# Nanobody Recognition of a Gamma-Glutamylcyclotransferase Family Protein

A protein surface that mixes aromatic, aliphatic and charged side chains poses a chemical problem: a binder must cover the oily groups while leaving the polar ones with partners or with water. Here that surface spans helices and loops of a gamma-glutamylcyclotransferase family protein from Alcanivoracaceae.

Target sequence: MAFHRVFVYGTLLAGEANHHWLRGAPCLGAWRTPACYRLFSLGAYPVLVPGGRYAVEGEMYRVDEAGLALLDRLEDYPVDYLRRQLRTPFGPAWVYYQKQPPQGGRLLPHGNWRRVRARPTVGEPQ

Starting nanobody: EVQLVESGGGLVQPGGSLRLSCAASGGTSSAKFNGWFRQAPGKEREFVAAIDYDNGKTAYADSVKGRFTISADNSKNTAYLQMNSLKPEDTAVYYCAKVYNIYDLDWGQGTLVTVSS

Backbone model:
């Protein structure tokens, strides 16, 4: 029985709208990539593009073969997204990416999808 | 425009069974798979099961594996969720979805399943 590691950086993150597609897969930990990527926002979701001088914040999940196959279908691999293996402190891990910056994408230099999601206004009670 | 209508929900005793249906209408669909999700009061919506239309592969949440079975009848544009050995913890509104990609889904309105003695 094969297991895979998947690095996620967008709507699959814990607390994000699509996290449930991971089907309760174990989180291995948070990770920040080396500064050789670009993260773009399309508003509703981000796209990771290799190259550039930015780190991307994310989380590592362990999925089984069925889980990886489900994610491939959700990301429309290999038509809309590609995947490649990264070297990580957790071992080799898959990441979904596009080769080119997406049309209409806004670069996120901080590499952190959660920062662009709606957040409480500064000064709100909490 | 695709419309999804769930049916088959209701009140059932623990240990009982229900079969949910999800009928699609309103045009042609290029969905990759059908999914079932559920939401209990005060909880986030959670994944239950999915079936890939192209290869028939299925995936289940651990909490339902071995008790629930997803299937599809492409000639009727209908997906099914057979729920056996129901527990009070399965009480929720069950939602059907057709999934084109992670950002493009059609949702049904939901059907209530109550498991109670």
């Amino acid at each position: 029985m094969a297991f895979h590691r998947v690095f996620v950086y967008g709507t699959l993150l814990a607390g994000e709208a699509n996290h449930h597609w991971l089907r309760g897969a174990p989180c291995l930990g948070a990770w920040r990539t080396p500064a050789c990527y670009r993260l773009f926002s399309l508003g509703a979701y981000p796209v990771l593009v290799p190259g550039g001088r930015y780190a991307v914040e994310g989380e590592m999940y362990r999925v089984d073969e069925a889980g990886l196959a489900l994610l491939d279908r959700l990301e429309d691999y290999p038509v809309d997204y590609l995947r490649r293996q990264l070297r990580t402190p957790f071992g080799p891990a898959w990441v979904y990416y596009q080769k080119q910056p997406p049309q209409g994408g806004r670069l996120l230099p901080h590499g952190n999808w959660r920062r662009v999601r709606a957040r409480p206004t500064v000064g709100e009670p909490q | 425009e695709v419309q999804l209508v769930e049916s088959g929900g209701g009140l059932v005793q623990p240990g009982g069974s229900l079969r949910l249906s999800c009928a699609a209408s309103g045009g042609t669909s290029s969905a990759k798979f059908n999914g079932w999700f559920r939401q209990a009061p005060g909880k986030e919506r959670e994944f239950v099961a999915a079936i890939d239309y192209d290869n028939g592969k299925t995936a289940y949440a651990d909490s339902v594996k071995g008790r629930f079975t997803i299937s599809a009848d492409n000639s009727k544009n209908t997906a099914y969720l057979q729920m056996n050995s129901l527990k009070p913890e399965d009480t929720a509104v069950y939602y059907c979805a057709k999934v084109y990609n992670i950002y493009d889904l059609d949702w049904g309105q939901g059907t209530l399943v109550t498991v109670s003695s």

Numbering is sequential along each chain. All structures and outcomes come from comparing computed models, not from measurement. Each variant is made from, and judged against, the parent sequence, meaning the best design so far. Replacements are always in the binder.

## F33->Y and L105->I

F33 lies in CDR1 and L105 in CDR3. The starting nanobody has no reliable docking position, so neither has assignable contacts. With F33->Y and L105->I, predicted binding is reduced. The placement stays uncertain, leaving no structural explanation.

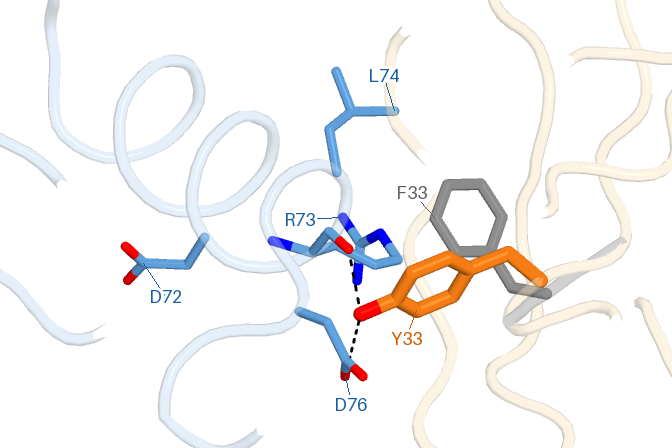
F33->Y near target D72, R73, L74 and D76, with the old binder laid onto the new pose; old side chains are gray, new ones orange and target residues blue. The close-ups each come from a single predicted structure, whose polar contacts are dashed; the text counts only contacts that most of the models share.

## F33->E and D54->S

This variant puts a carboxylate at position 33 and removes one from CDR2, again without known contacts to start from. Computed binding goes down. No dependable pose emerges, and the replacements cannot be judged separately.

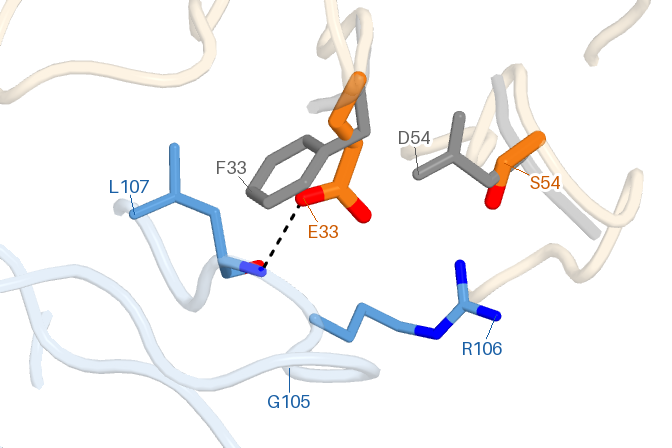
F33->E and D54->S with target G105, R106 and L107, the old binder overlaid on the new pose.

## F33->N

Here the still unplaced phenyl ring gives way to a small polar amide. The replacement is predicted to diminish binding, and the docking remains unresolved.

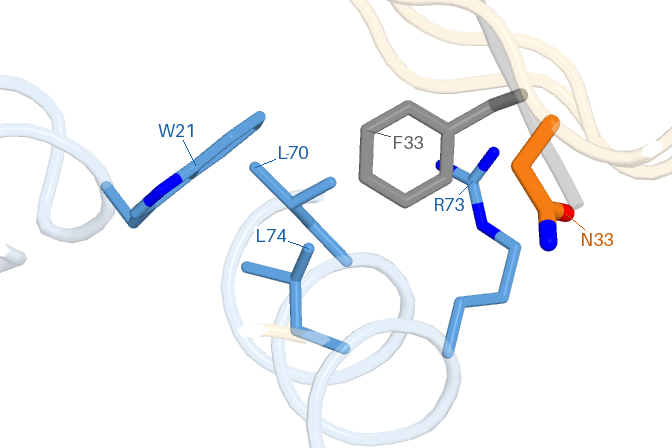
F33->N with target W21, L70, R73 and L74.

## F33->L

Leucine replaces the same ring with a branched hydrocarbon. Predicted binding is improved. A defined pose appears, with L33 against target L74, suggesting that this position suits a nonpolar side chain less bulky than a ring. L33 enters the parent sequence.

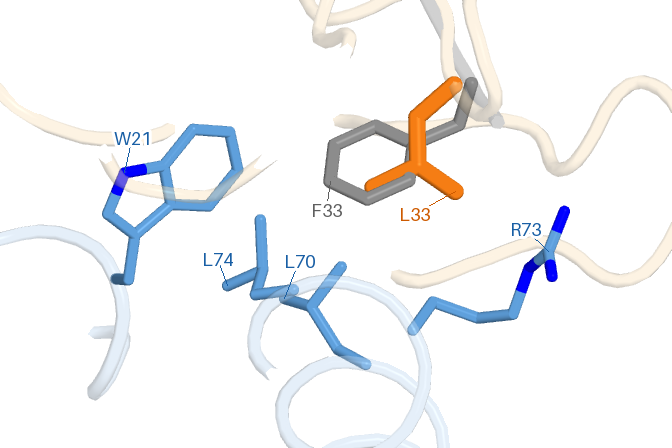
F33->L with target W21, L70, R73 and L74.

## K32->E and D52->E

Binder K32, in CDR1, lies against target R73 and D76 and forms a salt bridge with D76. Binder D52, in CDR2, touches R73 and pairs with its charge. When both become glutamate, computed binding drops sharply. The pose is no longer reliable. Charge repulsion between E32 and D76 is a plausible cause, although the longer acid at 52 may contribute.

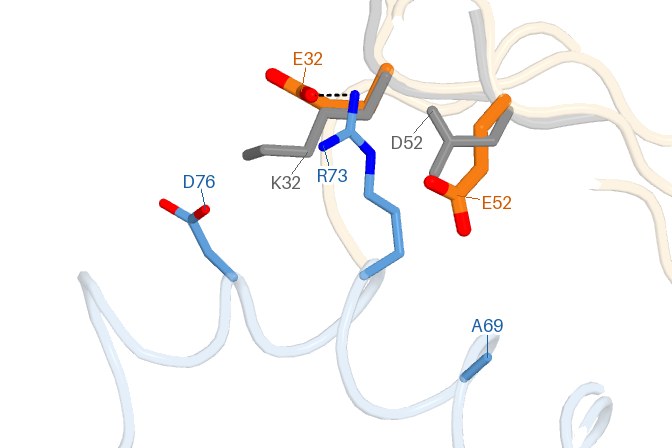
K32->E and D52->E with target A69, R73 and D76.

## D52->S and N101->H

Binder D52 is salt-bridged to target R73, while N101 in CDR3 only grazes target L74. Replacing them with serine and histidine is predicted to diminish binding. H101 gains a hydrogen bond to target D80, but S52 touches R73 without an ion pair, and binder K32 loses its packing there. Serine may offer too little surface in exchange for the lost charge.

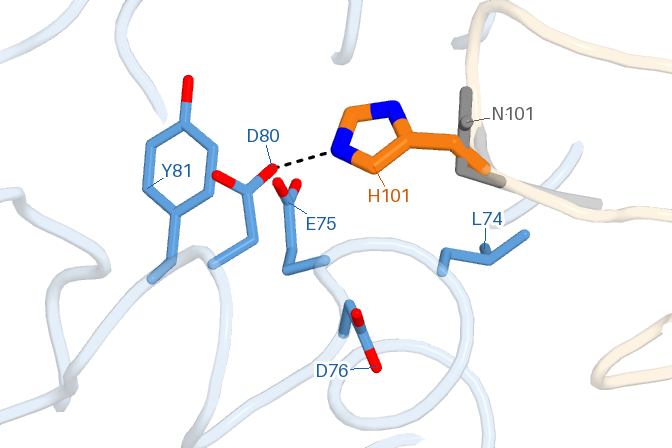
N101->H with target L74, E75, D76, D80 and Y81.

## Y103->P

Binder Y103, in CDR3, rests on target T11 and Y45. With proline here, predicted binding is reduced. P103 touches target A44 and Y45, but neighbouring I102 loses its packing on target L12 and W21 and its backbone hydrogen bond to N18. Proline's constrained backbone probably distorts the loop.

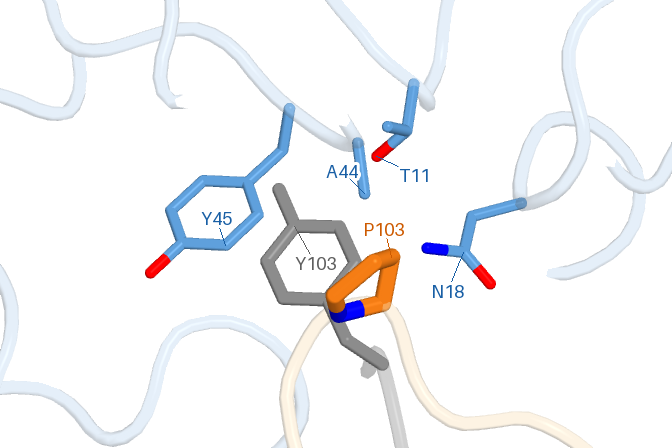
Y103->P with target T11, N18, A44 and Y45.

## D52->N and D54->G

Both binder aspartates form salt bridges with target R73, and this variant neutralizes both. Computed binding falls steeply. No trustworthy pose survives, probably because R73 loses its acidic partners and receives no substantial packing in return.

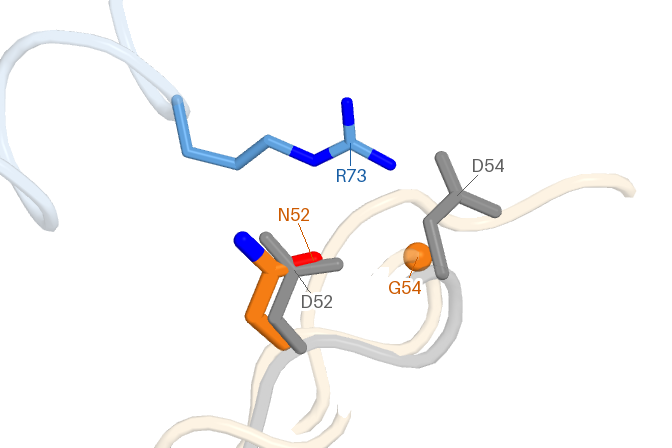
D52->N and D54->G with target R73.

## Y103->H

The tyrosine lying on target T11 and Y45 becomes a smaller aromatic residue. This replacement is predicted to boost binding. H103 keeps the Y45 contact and gives up T11, so contacts alone do not explain the gain. The parent sequence now carries H103.

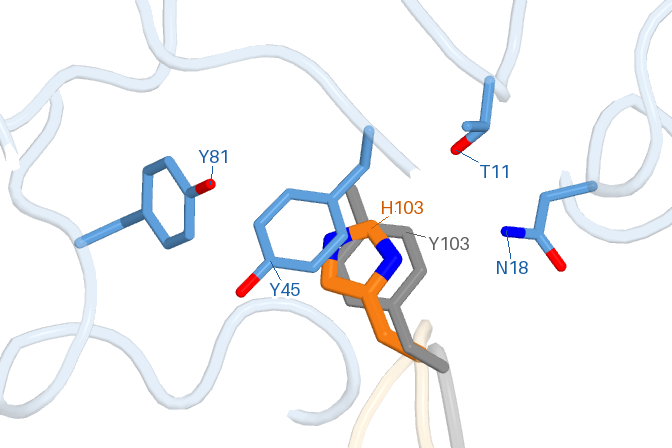
Y103->H with target T11, N18, Y45 and Y81.

## D52->F and A59->V

In CDR2, D52 pairs with target R73 and A59 touches target R23. With larger nonpolar residues at both positions, computed binding goes up. F52 covers target A69, L70 and R73, while V59 adds A66 to its R23 contact. Binder L33 shifts from target L74 to W21. Broader packing on the helix apparently outweighs the lost salt bridge, though neither replacement is tested alone. Both are kept.

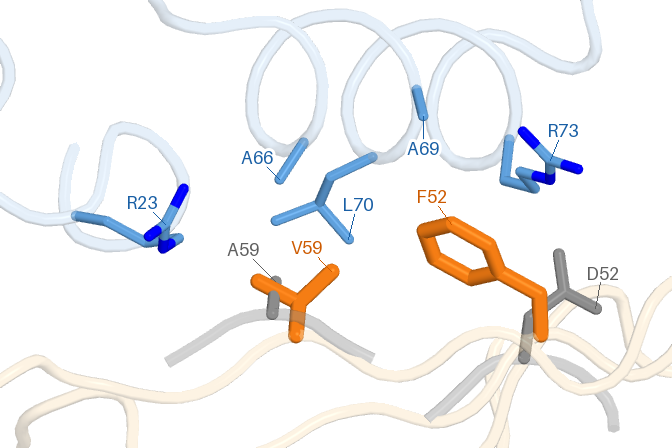
D52->F and A59->V with target R23, A66, A69, L70 and R73.

## N101->R and I102->Y

Binder N101 brushes target L74 and D80. Binder I102 nestles against target L12, N18, W21 and L74, with a backbone-to-backbone hydrogen bond to L74. After both replacements, predicted binding is reduced. The pose shifts: R101 forms a salt bridge with D80, and Y102 moves onto target Y45, E75, D80 and Y81. The new ion pair seemingly cannot make up for leaving the isoleucine's site.

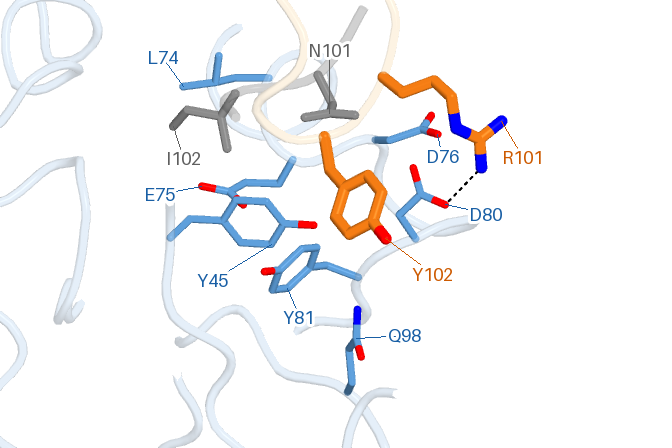
I102->Y and N101->R with target Y45, L74, E75, D76, D80, Y81 and Q98, the old binder overlaid on the new pose.

## N55->D and I102->Y

N55, in CDR2, makes only glancing contact with target R73, while I102 is packed and hydrogen-bonded against target L74. Computed binding goes down for this pair. D55 forms a salt bridge with R73. Y102 stays in the isoleucine's site and hydrogen-bonds to target E75, but the backbone bond to L74 disappears, a possible source of the decline.

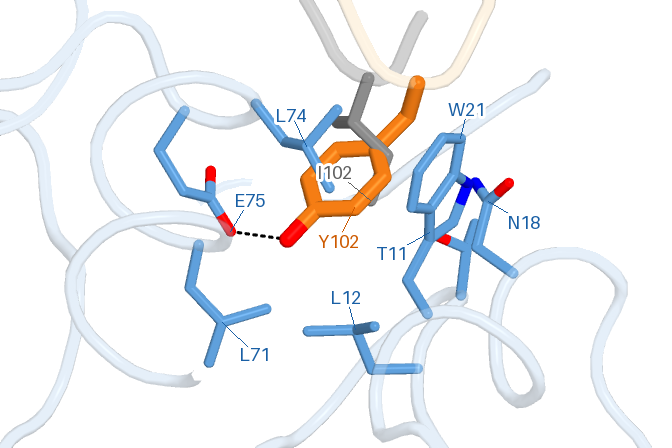
I102->Y with target T11, L12, N18, W21, L71, L74 and E75.

## V99->M and Y100->Q

Within CDR3, V99 sits on target W21, and Y100 has no persistent target contact. Together the replacements are predicted to diminish binding greatly. M99 reaches W21 and L74 and Q100 skims R73, while binder K32 loses its packing on R73 and F52 slips off A69. Methionine may crowd the interface, or Y100 may have supported the loop's shape.

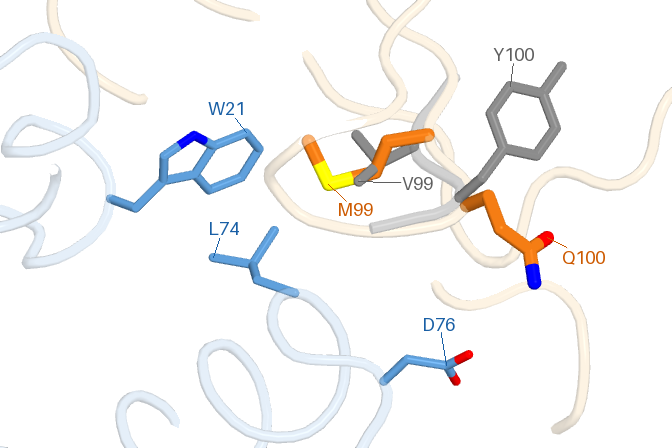
V99->M and Y100->Q with target W21, L74 and D76.

## N55->D

This time the asparagine at the edge of target R73 is replaced alone. Predicted binding is essentially unchanged, so the parent sequence keeps N55. D55 does form a salt bridge, but it may add little when binder D54 is available to pair with R73. This points to Y102 as the liability in the earlier combination.

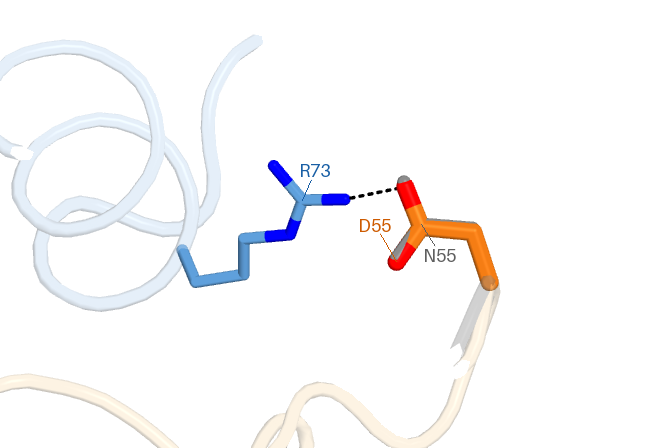
N55->D with target R73.

## L33->M and L105->I

Binder L33 lies against target W21, which L105 only just reaches. With methionine and isoleucine, predicted binding is improved. M33 spans target W21, L70, R73 and L74, and both I105 and binder A97 settle on W21. A flexible chain at 33 plausibly fills this nonpolar patch better, but the credit belongs to the pair. Both join the parent sequence.

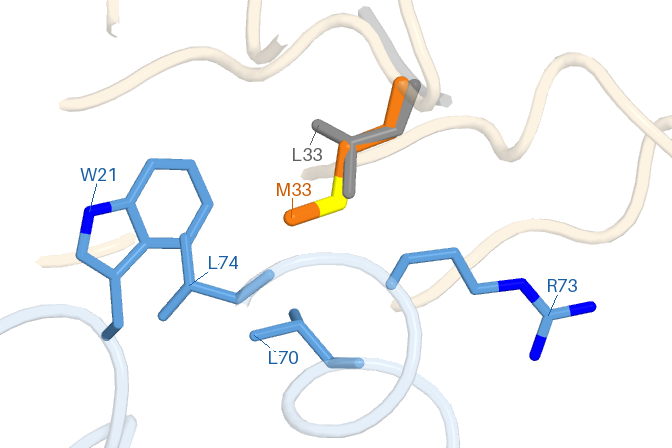
L33->M with target W21, L70, R73 and L74.

## I102->Y

Binder I102 now touches target L12, N18, L74 and E75, with backbone hydrogen bonds to N18 and L74. Tyrosine alone is predicted to diminish binding. It gains W21 contact and a hydrogen bond to E75, but loses both backbone bonds, and binder M33 and A97 leave W21. The ring probably keeps the loop from seating closely.

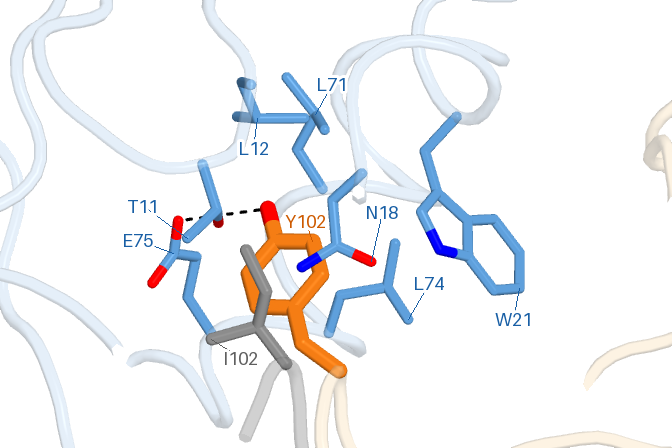
I102->Y with target T11, L12, N18, W21, L71, L74 and E75.

## V99->I and I102->W

Binder V99 contacts target W21 and L74, beside the packing and backbone bonds of I102. Enlarging both makes computed binding go far down. I99 retains only W21. W102 reaches target L71 and hydrogen-bonds to E75, yet the backbone bonds vanish, as does binder H103's hydrogen bond to target Y81. M33 and A97 again leave W21. The resemblance to tyrosine suggests excess bulk at 102, although I99 may share the blame.

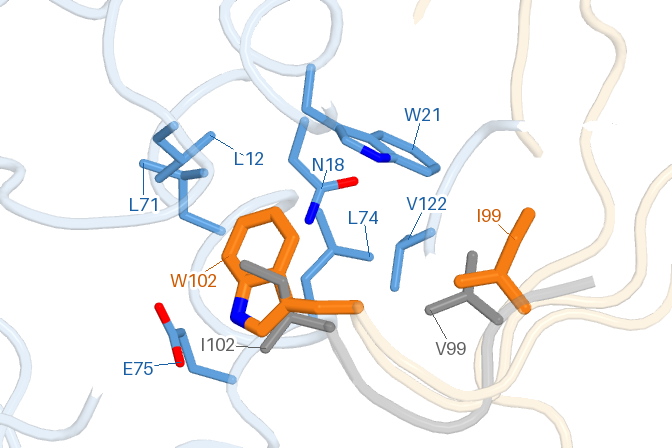
I102->W and V99->I with target L12, N18, W21, L71, L74, E75 and V122.

## What this target wants from a binder

The best design carries F33->M, D52->F, A59->V, Y103->H and L105->I. Its predicted binding is greatly improved over the start, and its interface is modelled with confidence.

Final nanobody: EVQLVESGGGLVQPGGSLRLSCAASGGTSSAKMNGWFRQAPGKEREFVAAIFYDNGKTVYADSVKGRFTISADNSKNTAYLQMNSLKPEDTAVYYCAKVYNIHDIDWGQGTLVTVSS

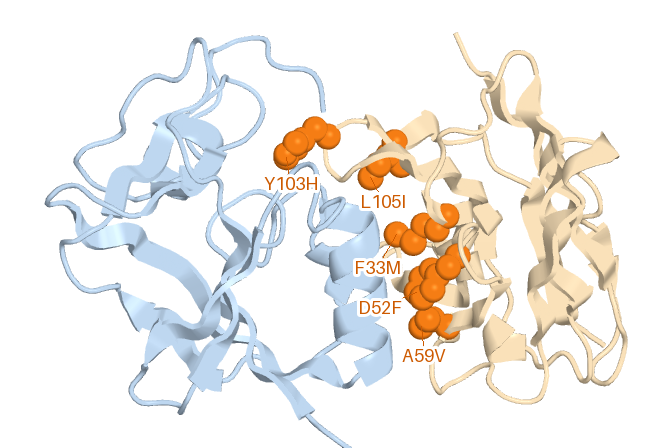
The final complex, with the target pale blue, the binder pale orange and side chains that differ from the start as orange spheres.

The predictions favor nonpolar coverage of target W21, L70 and L74. In the binder, that means a flexible aliphatic residue at 33, compact ones at 97, 99 and 105, and the combination of F52 and V59 along the target helix. Framework aromatics F37, F47 and W107 extend the contact, between them reaching target H20, W21, R23 and L70.

Around this core, the models favor a positive charge at binder 32 for target D76, an acid at 54 for R73, and histidine at 103 for Y45 and Y81. Isoleucine at 102 fits while preserving backbone hydrogen bonds to target N18 and L74.

They disfavor aromatic or polar residues at 33, large rings at 102 and proline at 103. Variants that reverse the charge at 32, remove both CDR2 acids or enlarge 99 also fare poorly, though each involves paired replacements. An added salt bridge or hydrogen bond is no guarantee of better predicted binding, especially when it costs existing packing or backbone contacts.